A Minibinder Against an L7Ae-Family Protein from Gemmatimonadota

The target is a Ribosomal L7Ae/L30e/S12e/Gadd45 family protein from Gemmatimonadota; the sequence shown may be only one domain of it.

Target sequence: MTDEIAKRKALGLIGLGLRGRLAVVGVQQVRDAAKHGKLKVALVANDASKNSLDKVVGLLKAREVPVIDRLSALELGTVAGREAVAVIGVTNTGLARGIRDAFSGSAAEEVRGRSEPRTVRD

Starting minibinder: SAARRAFVARGEPIFYSLFDRIDALEARLEAAGLGEELRDFITRLRHTLTEIAYDFLQRYWLNSDD

The predicted pose of the binder on its target:
């Protein structure tokens, strides 16, 4: 699975979560969900300002929320119906697993330092 | 497998169309002054549809390994 296909699958699931009100958008909403233990995975834009993300990233780490930083602010913004978005949090366990699995099937993300090609299964 | 992926791709717009109808229902309830009264019902409806759509996609899209 190419990185582009993995991104499209993940964005589809993020969009589904947003339509179902099982995801939250923005630094403050993500912090609130993380503080209340509702956050199952966080999508952090790979090109967002570090200043805008400092407090949310630290909280995500402290609460052991998995972080995915494979998507741009433009891509996250598009799925959220905005121009650009720095962070989206998913609050549903099944959706969060599906989003993480989309990137785990990607050769760029799943490879654990392996230098040889994978077998035909991938 | 290609046939499965084509089928799932056509199914995803159907689920999004159902979300559009839930949005329209919510708007009509708000206009009728019933938005607050039926908020829990709309929330449950969205959550249930989301879970069904995810289960459908997981069975036919995310776990395809033919």
């Amino acid at each position: 699975m190419t990185d582009e296909i993995a991104k499209r699958k993940a964005l589809g699931l993020i969009g589904l979560g947003l339509r179902g009100r099982l995801a939250v958008v923005g630094v403050q909403q993500v912090r609130d969900a993380a503080k209340h233990g509702k956050l199952k995975v966080a999508l952090v834009a790979n090109d967002a300002s570090k200043n805008s993300l400092d407090k949310v990233v630290g909280l995500l780490k402290a609460r052991e929320v998995p972080v995915i930083d494979r998507l741009s602010a433009l891509e996250l913004g598009t799925v959220a119906g905005r121009e650009a978005v720095a962070v989206i949090g998913v609050t549903n366990t099944g959706l969060a697993r599906g989003i993480r699995d989309a990137f785990s099937g990607s050769a760029a993300e799943e490879v654990r330092g392996r230098s040889e090609p994978r077998t035909v299964r991938d | 497998s290609a046939a499965r992926r084509a089928f799932v791709a056509r199914g995803e717009p159907i689920f999004y169309s159902l979300f559009d109808r839930i949005d329209a229902l919510e708007a009509r309830l708000e206009a009728a002054g019933l938005g607050e009264e039926l908020r829990d019902f709309i929330t449950r409806l969205r959550h249930t549809l989301t879970e069904i759509a995810y289960d459908f996609l997981q069975r036919y899209w995310l776990n395809s390994d033919d």

The structures and binding effects given here are all computed predictions, and none has been measured.

1. Q: For my report I need a short answer, if you would be so kind: what is the expected effect on binding of the binder replacements F19→E, D20→E and W61→Q, made together in the current lead, which in this first trial is the starting design?
A: Expected to diminish binding, and by a large margin. In the lead, F19 on helix 1 packs against the target's L16, R19 and G20, and its neighbor D20 forms a salt bridge with the target's R19. W61, on helix 2, packs on K9 and also bonds to it through its own backbone. With all three changed, the model no longer settles on a clear placement. A likely factor is the charge that E19 brings to a greasy contact, but the trial cannot divide the blame. The starting design remains the lead.

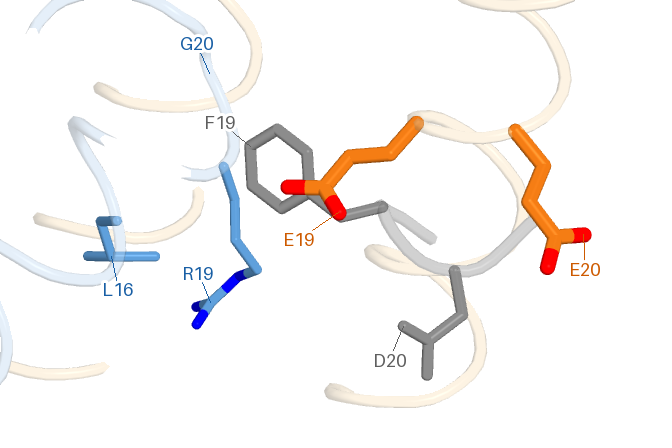
Close-up of F19→E and D20→E, with the old side chains in gray, the new ones in orange and the target's L16, R19 and G20 in blue. Here and below, any dashes link polar atoms that lie close in one sampled model; the description keeps to bonds found in a majority of the models.

2. Q: Would the E26→L variant be preferred over the current lead for engaging the target?
A: No, the lead is predicted to bind better. E26 sits on helix 1 of the binder, where its negative charge forms a salt bridge with the target's R21. Leucine has no charge to offer that arginine, which probably accounts for at least part of the loss. The variant's own pose is too uncertain to show what L26 would touch instead. E26 stays.

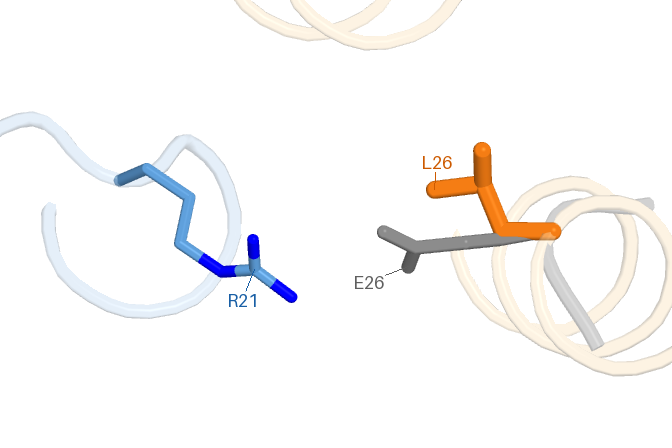
Close-up of E26→L beside the target's R21, with the variant laid onto the lead's pose.

3. Q: Claim: the H47→S variant and the current lead bind the target about equally. True or false?
A: False; the variant is predicted to bind worse. H47 lies on helix 2 and packs against the target's L22. Serine is much smaller, so it presumably covers less of that leucine. The model gives no dependable picture of the new contacts, so this reading rests on what H47 did before. The lead is unchanged.

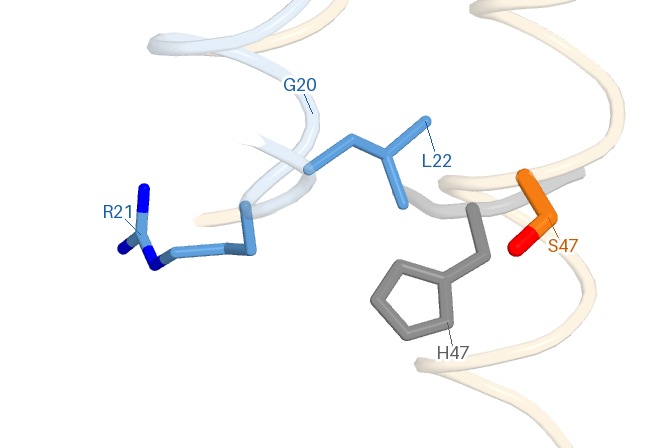
Close-up of H47→S, with the target's G20, R21 and L22.

4. Q: True or false: with D23→I, E51→V and Y54→H together, the binder no longer binds the target as well as the current lead.
A: True, it is predicted to bind far less well. On helix 1, D23 has a salt bridge with the target's R19. On helix 2, Y54 packs on L13, G94, L95 and G98, and its side chain hydrogen-bonds to the backbone of G94, while E51 makes only marginal contact with N92. None of these contacts can be traced reliably in the variant. Isoleucine cannot replace the charge of D23, and histidine is smaller than the tyrosine, so either change could contribute; the trial does not separate them. None of the three is kept.

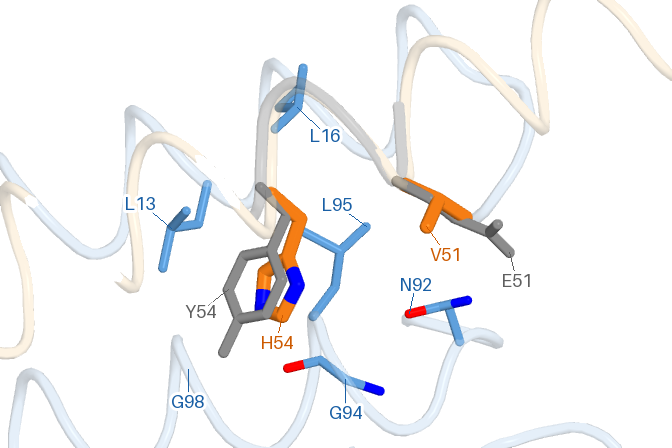
Close-up of Y54→H and E51→V, with the target's L13, L16, N92, G94, L95 and G98 and the variant laid onto the lead's pose.

5. Q: What is the expected affinity change for the variant carrying E26→T, A53→Q and L62→R?
A: A large decrease. E26 again gives up its salt bridge with the target's R21. A53, on helix 2, packs on the target's L16, and L62, in the loop after that helix, packs on K9. Arginine at 62 would bring a positive charge toward a lysine, which is probably unfavorable. Still, three positions change at once and the resulting pose is unclear, so no single one can be held responsible. The lead stands.

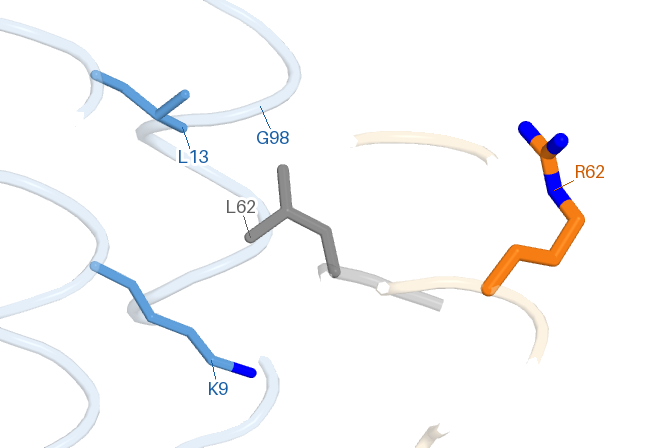
Close-up of L62→R near the target's K9, L13 and G98, with the variant laid onto the lead's pose.

6. Q: For the next entry, another short answer, please: what is the expected effect of D23→G on binding?
A: Expected to diminish binding. D23 is the helix 1 residue that pairs with the target's R19, and glycine has no side chain with which to do so. Losing that charge pair is the simplest explanation, although the variant's placement is not predicted with confidence. D23 is retained.

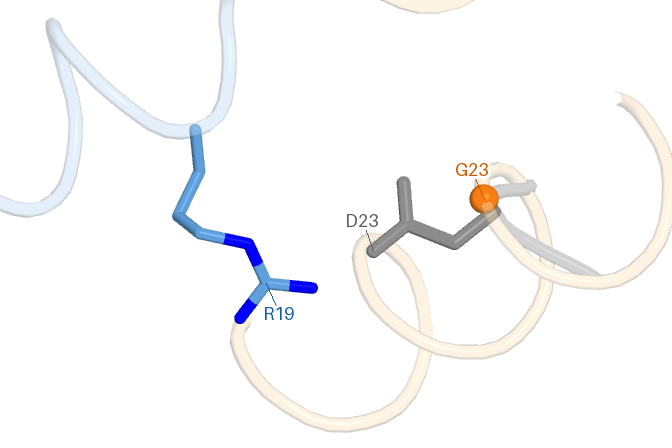
Close-up of D23→G beside the target's R19, with the variant laid onto the lead's pose.

7. Q: Would a variant with E12→W, E51→Q and Q58→K be preferred over the current lead?
A: Yes, it is predicted to bind better. On helix 1, E12 only grazes the target's G12, whereas W12 packs against L16. On helix 2, E51 gives up a marginal contact with N92, and position 58 has no lasting target contact before or after. The large aromatic surface of W12 is the most visible gain, but the three replacements were not tested apart, so its share of the credit is an inference. All three are carried forward into the new lead.

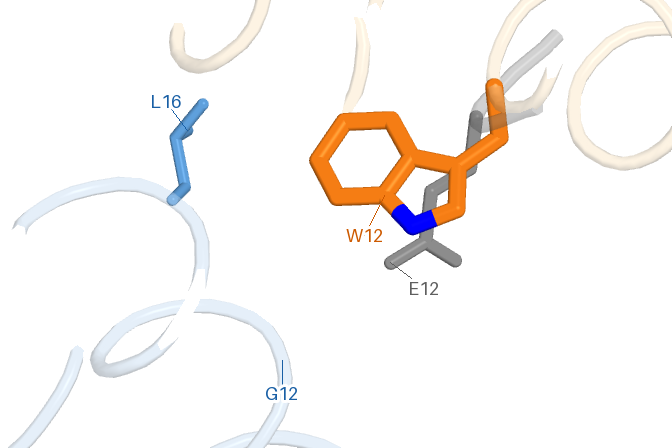
Close-up of E12→W, with the target's G12 and L16.

8. Q: Claim: the variant with E26→W, H47→M and L62→W binds the target about as well as the current lead. True or false?
A: False; it is predicted to bind much worse. In the lead, E26 pairs with the target's R21, H47 packs on L22, and L62 packs on K9 and L13. The model finds no trustworthy arrangement for the three new side chains. Tryptophan at 26 lacks the negative charge that R21 had as a partner, a plausible part of the loss, but the effects of the other two cannot be isolated. The lead keeps its original residues here.

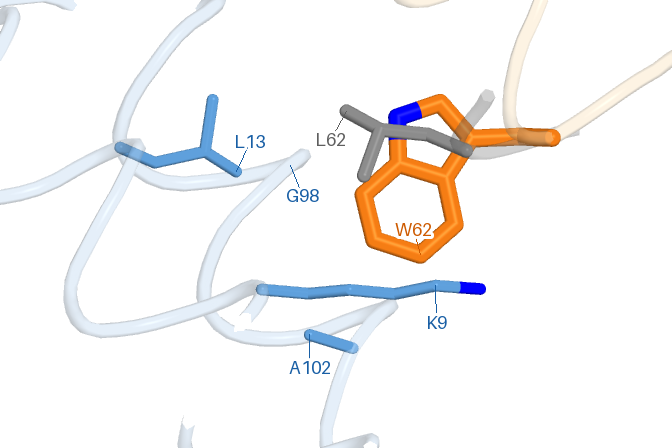
Close-up of L62→W, with the target's K9, L13, G98 and A102 and the variant laid onto the lead's pose.

9. Q: True or false: with Y16→R, F19→Y and R46→Q, the binder no longer binds the target as well as the current lead.
A: True, the predicted loss is large. On helix 1, Y16 packs on the target's R19, while F19 packs on L16, R19 and G20 and bonds to R19 through its backbone. On helix 2, the side chain of R46 hydrogen-bonds to the backbone of R19 and packs on G20 and R21, despite sharing R21's positive charge. The variant has no clear pose. Placing an arginine at 16, close to the target's R19, may cause repulsion, but the other two replacements could matter as much. Nothing is carried forward.

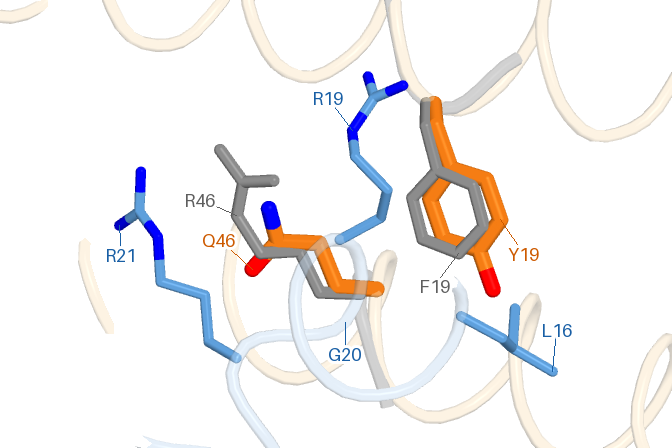
Close-up of R46→Q and F19→Y, with the target's L16, R19, G20 and R21 and the variant laid onto the lead's pose.

10. Q: What is the expected affinity change for the F19→E variant?
A: A large decrease, this time from one replacement alone. F19 packs on the target's L16, R19 and G20, and the variant has no reliably predicted contacts in their place. A charged glutamate is a poor substitute for an aromatic ring against L16, which is the likely reason. The result also suggests that F19→E could have caused much of the loss in trial 1. F19 stays in the lead.

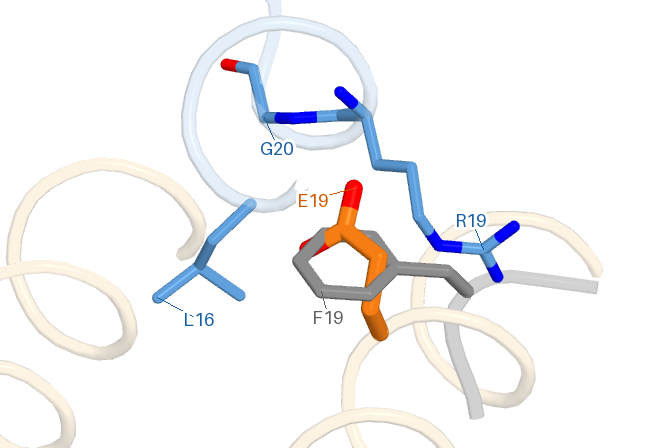
Close-up of F19→E, with the target's L16, R19 and G20.

11. Q: A brief answer once more, if you would: what is the expected effect on binding of Y16→E, F19→Q and T50→M together?
A: Expected to diminish binding strongly. Y16 packs on the target's R19, F19 covers L16, R19 and G20, and T50, on helix 2, packs on L16 and L22. The new contacts cannot be read with any confidence. Glutamine is polar where F19 was aromatic, so the loss of greasy contact at 19 is a reasonable suspect, though not a proven one in a triple change. The lead is not altered.

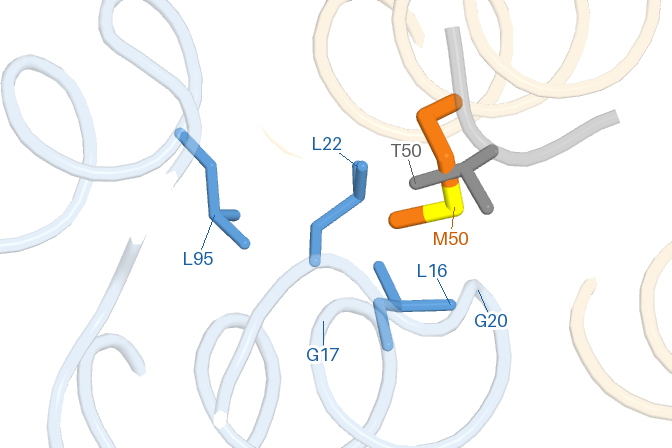
Close-up of T50→M, with the target's L16, G17, G20, L22 and L95.

12. Q: Would the P13→A variant be preferred over the current lead for engaging the target?
A: Yes, it is predicted to bind far better. Position 13 is on helix 1 and has no steady contact with the target, either as proline or as alanine. The one gain noted elsewhere is a hydrogen bond from the backbone of the binder's D66, in the closing loop, to the target's R8. Contacts at position 13 therefore do not explain the result. Alanine generally suits a helix better than proline does, so a steadier binder is a possible reason. P13→A joins the earlier replacements in the new lead.

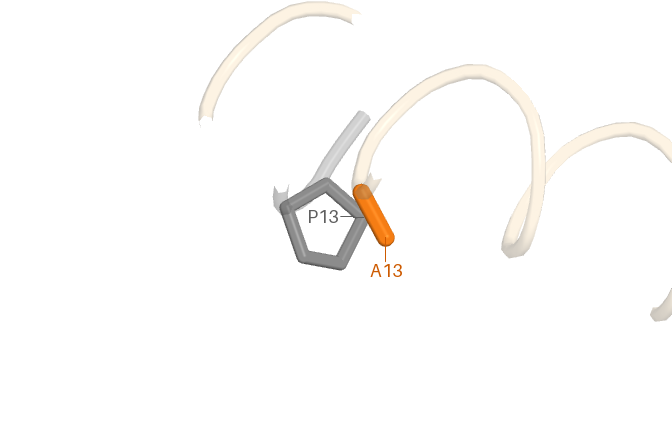
Close-up of P13→A, where no target residue is close enough to be drawn.

13. Q: Claim: with T50→I, Y54→N and L62→Q, the variant and the current lead bind the target about equally. True or false?
A: False; the variant is predicted to bind far worse. T50 packs on the target's L16 and L22. Y54 packs on L13 and L95, with its side chain bonded to the backbone of G94. L62 packs on K9 and L13 and adds a backbone hydrogen bond to K9. The variant's pose is unresolved. Asparagine has no aromatic ring to lay against L13 and L95, which probably hurts, but the three effects remain tangled. The lead is kept.

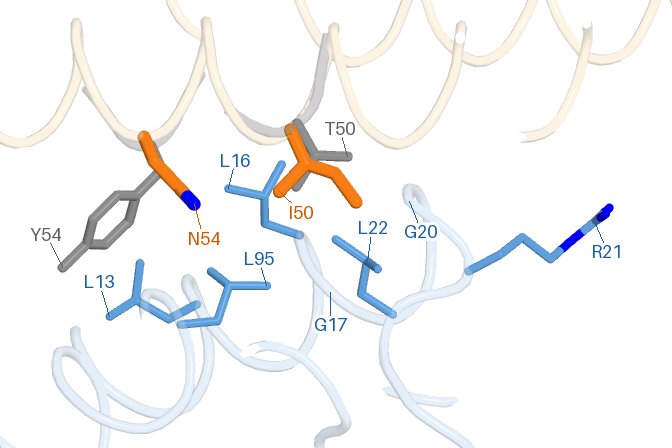
Close-up of Y54→N and T50→I, with the target's L13, L16, G17, G20, R21, L22 and L95 and the variant laid onto the lead's pose.

14. Q: True or false: with Y16→D, the binder no longer binds the target as well as the current lead.
A: False; it is predicted to bind about as well. Y16 packs on the target's R19, and D16 forms a salt bridge with that same arginine. One favorable contact seems to stand in for the other, since a negative charge suits a positive partner. With no predicted advantage, the replacement is not adopted and Y16 remains.

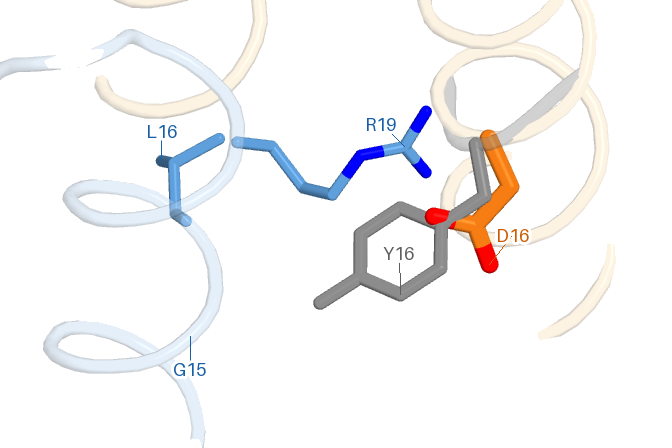
Close-up of Y16→D, with the target's G15, L16 and R19.

15. Q: What is the expected affinity change for the D20→W variant?
A: A decrease. D20, on helix 1, holds a salt bridge with the target's R19, while W20 makes only slight contact with it. The side chain of the binder's R46 also loses its hydrogen bond to the backbone of R19. Tryptophan adds size but no negative charge, and here the size appears not to compensate. D20 stays.

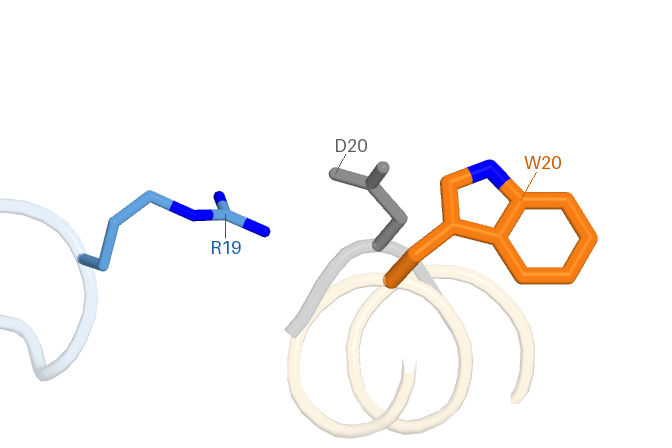
Close-up of D20→W beside the target's R19.

16. Q: Please: what is the expected effect of L45→M on binding?
A: Expected to have no real effect. Position 45 is on helix 2 but has no steady contact with the target, before or after. Leucine and methionine are also both nonpolar and similar in size, so a neutral result is unsurprising. The lead keeps L45.

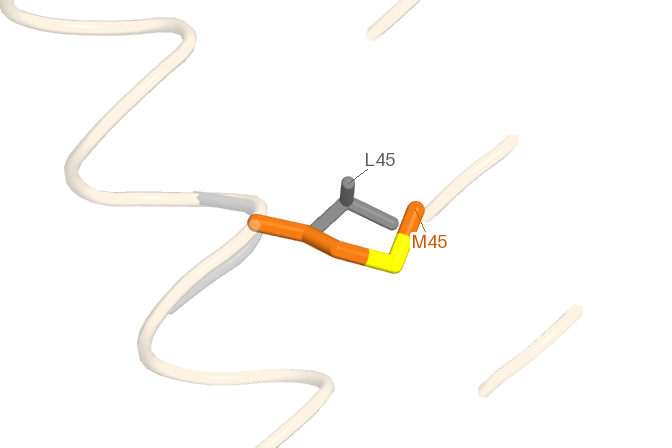
Close-up of L45→M, where no target residue is close enough to be drawn.

17. Q: Would the D66→E variant be preferred over the current lead?
A: No; neither is predicted to bind better. D66, the binder's last residue, has a backbone hydrogen bond to the target's R8. E66 loses it and only brushes I5, R8 and K9. Because the predicted binding hardly moves, that bond seems to matter little, and it is unlikely to be the main source of the gain in trial 12. D66 is left in place.

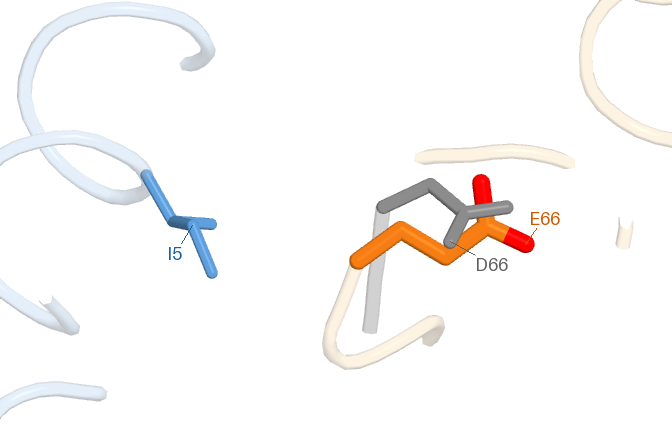
Close-up of D66→E, with the target's I5.

18. Q: Claim: the T50→S variant and the current lead bind the target about equally. True or false?
A: False; the variant is predicted to bind worse. T50 packs on the target's L16 and L22, but S50 makes only faint contact with L16, G20 and L22. The binder's Y54 also loses its packing on L95. Serine lacks threonine's methyl group, so it offers less nonpolar surface to the leucines, a likely reason for the drop. T50 stays.

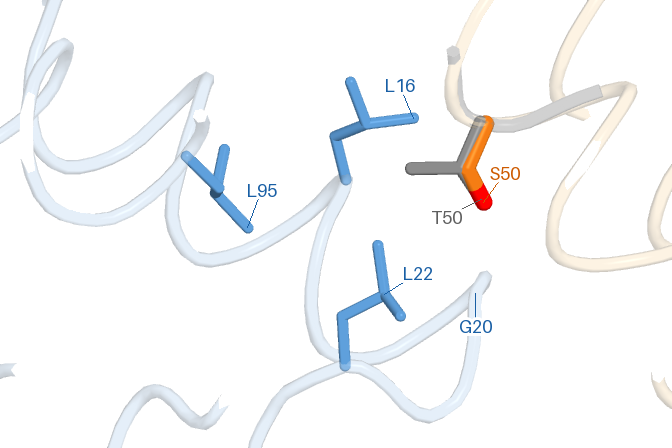
Close-up of T50→S, with the target's L16, G20, L22 and L95.

19. Q: True or false: with D65→Q, the binder no longer binds the target as well as the current lead.
A: False; it is predicted to bind just as well. D65, in the closing loop, makes slight contact with the target's I5, and Q65 makes similarly slight contact with I5 and K9. With so little at stake in either form, removing the charge appears to cost nothing. The replacement is not taken up.

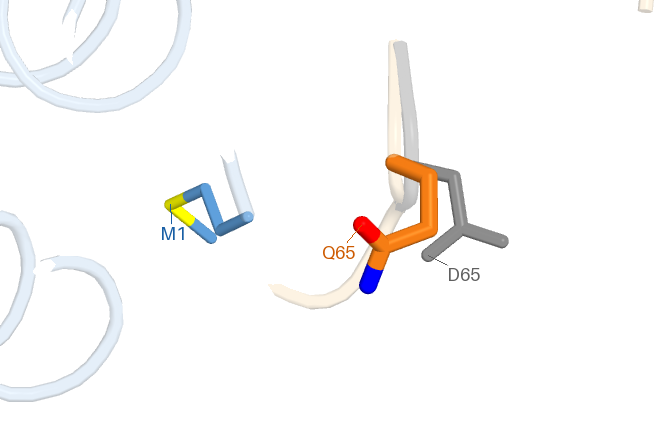
Close-up of D65→Q, with the target's M1.

Q: Which design leads after the last trial?
A: The one reached in trial 12, which carries E12→W, P13→A, E51→Q and Q58→K. It is predicted to bind far better than the starting design.

Final design: SAARRAFVARGWAIFYSLFDRIDALEARLEAAGLGEELRDFITRLRHTLTQIAYDFLKRYWLNSDD

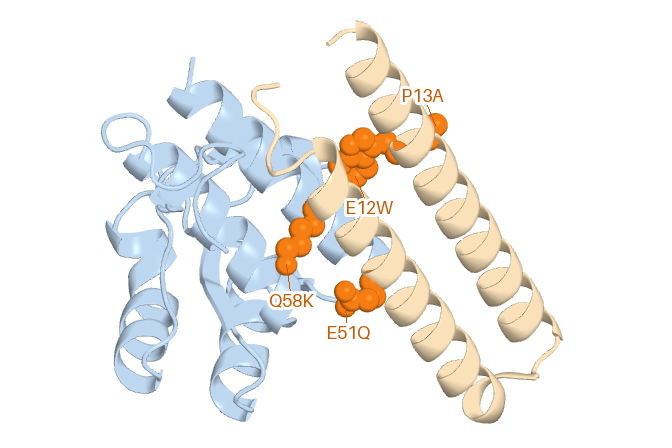
The whole final complex, with the target in pale blue, the binder in pale orange and the side chains that differ from the start as orange spheres.

Q: What does this target want from a binder?
A: The predictions favor an aromatic, nonpolar side chain at binder position 19, against the target's L16, R19 and G20; glutamate there is costly even by itself. They favor negative charge facing the target's arginines: D20 and D23 toward R19, and E26 toward R21. Each of these three has a single replacement that removes the charge and weakens predicted binding. Position 16 is more flexible, since tyrosine and aspartate do about equally well beside R19, but arginine there looks risky, though it was tried only in company.

On helix 2, the predictions favor keeping T50 and H47 against the target's leucines, as the smaller serine does worse at either place. Y54, A53, R46, W61 and L62 also make substantial contacts, but they were changed only in groups, so their individual worth is unproven. Tryptophan at 12 may help by adding nonpolar contact, with the same caution.

Not every gain comes from touching the target: P13→A has the largest predicted benefit without any contact of its own. Positions 45, 65 and 66 tolerate the mild replacements tried. What the predictions advise against is putting charge in place of F19, removing the acids that face R19 and R21, and trimming the side chains that cover L16 and L22.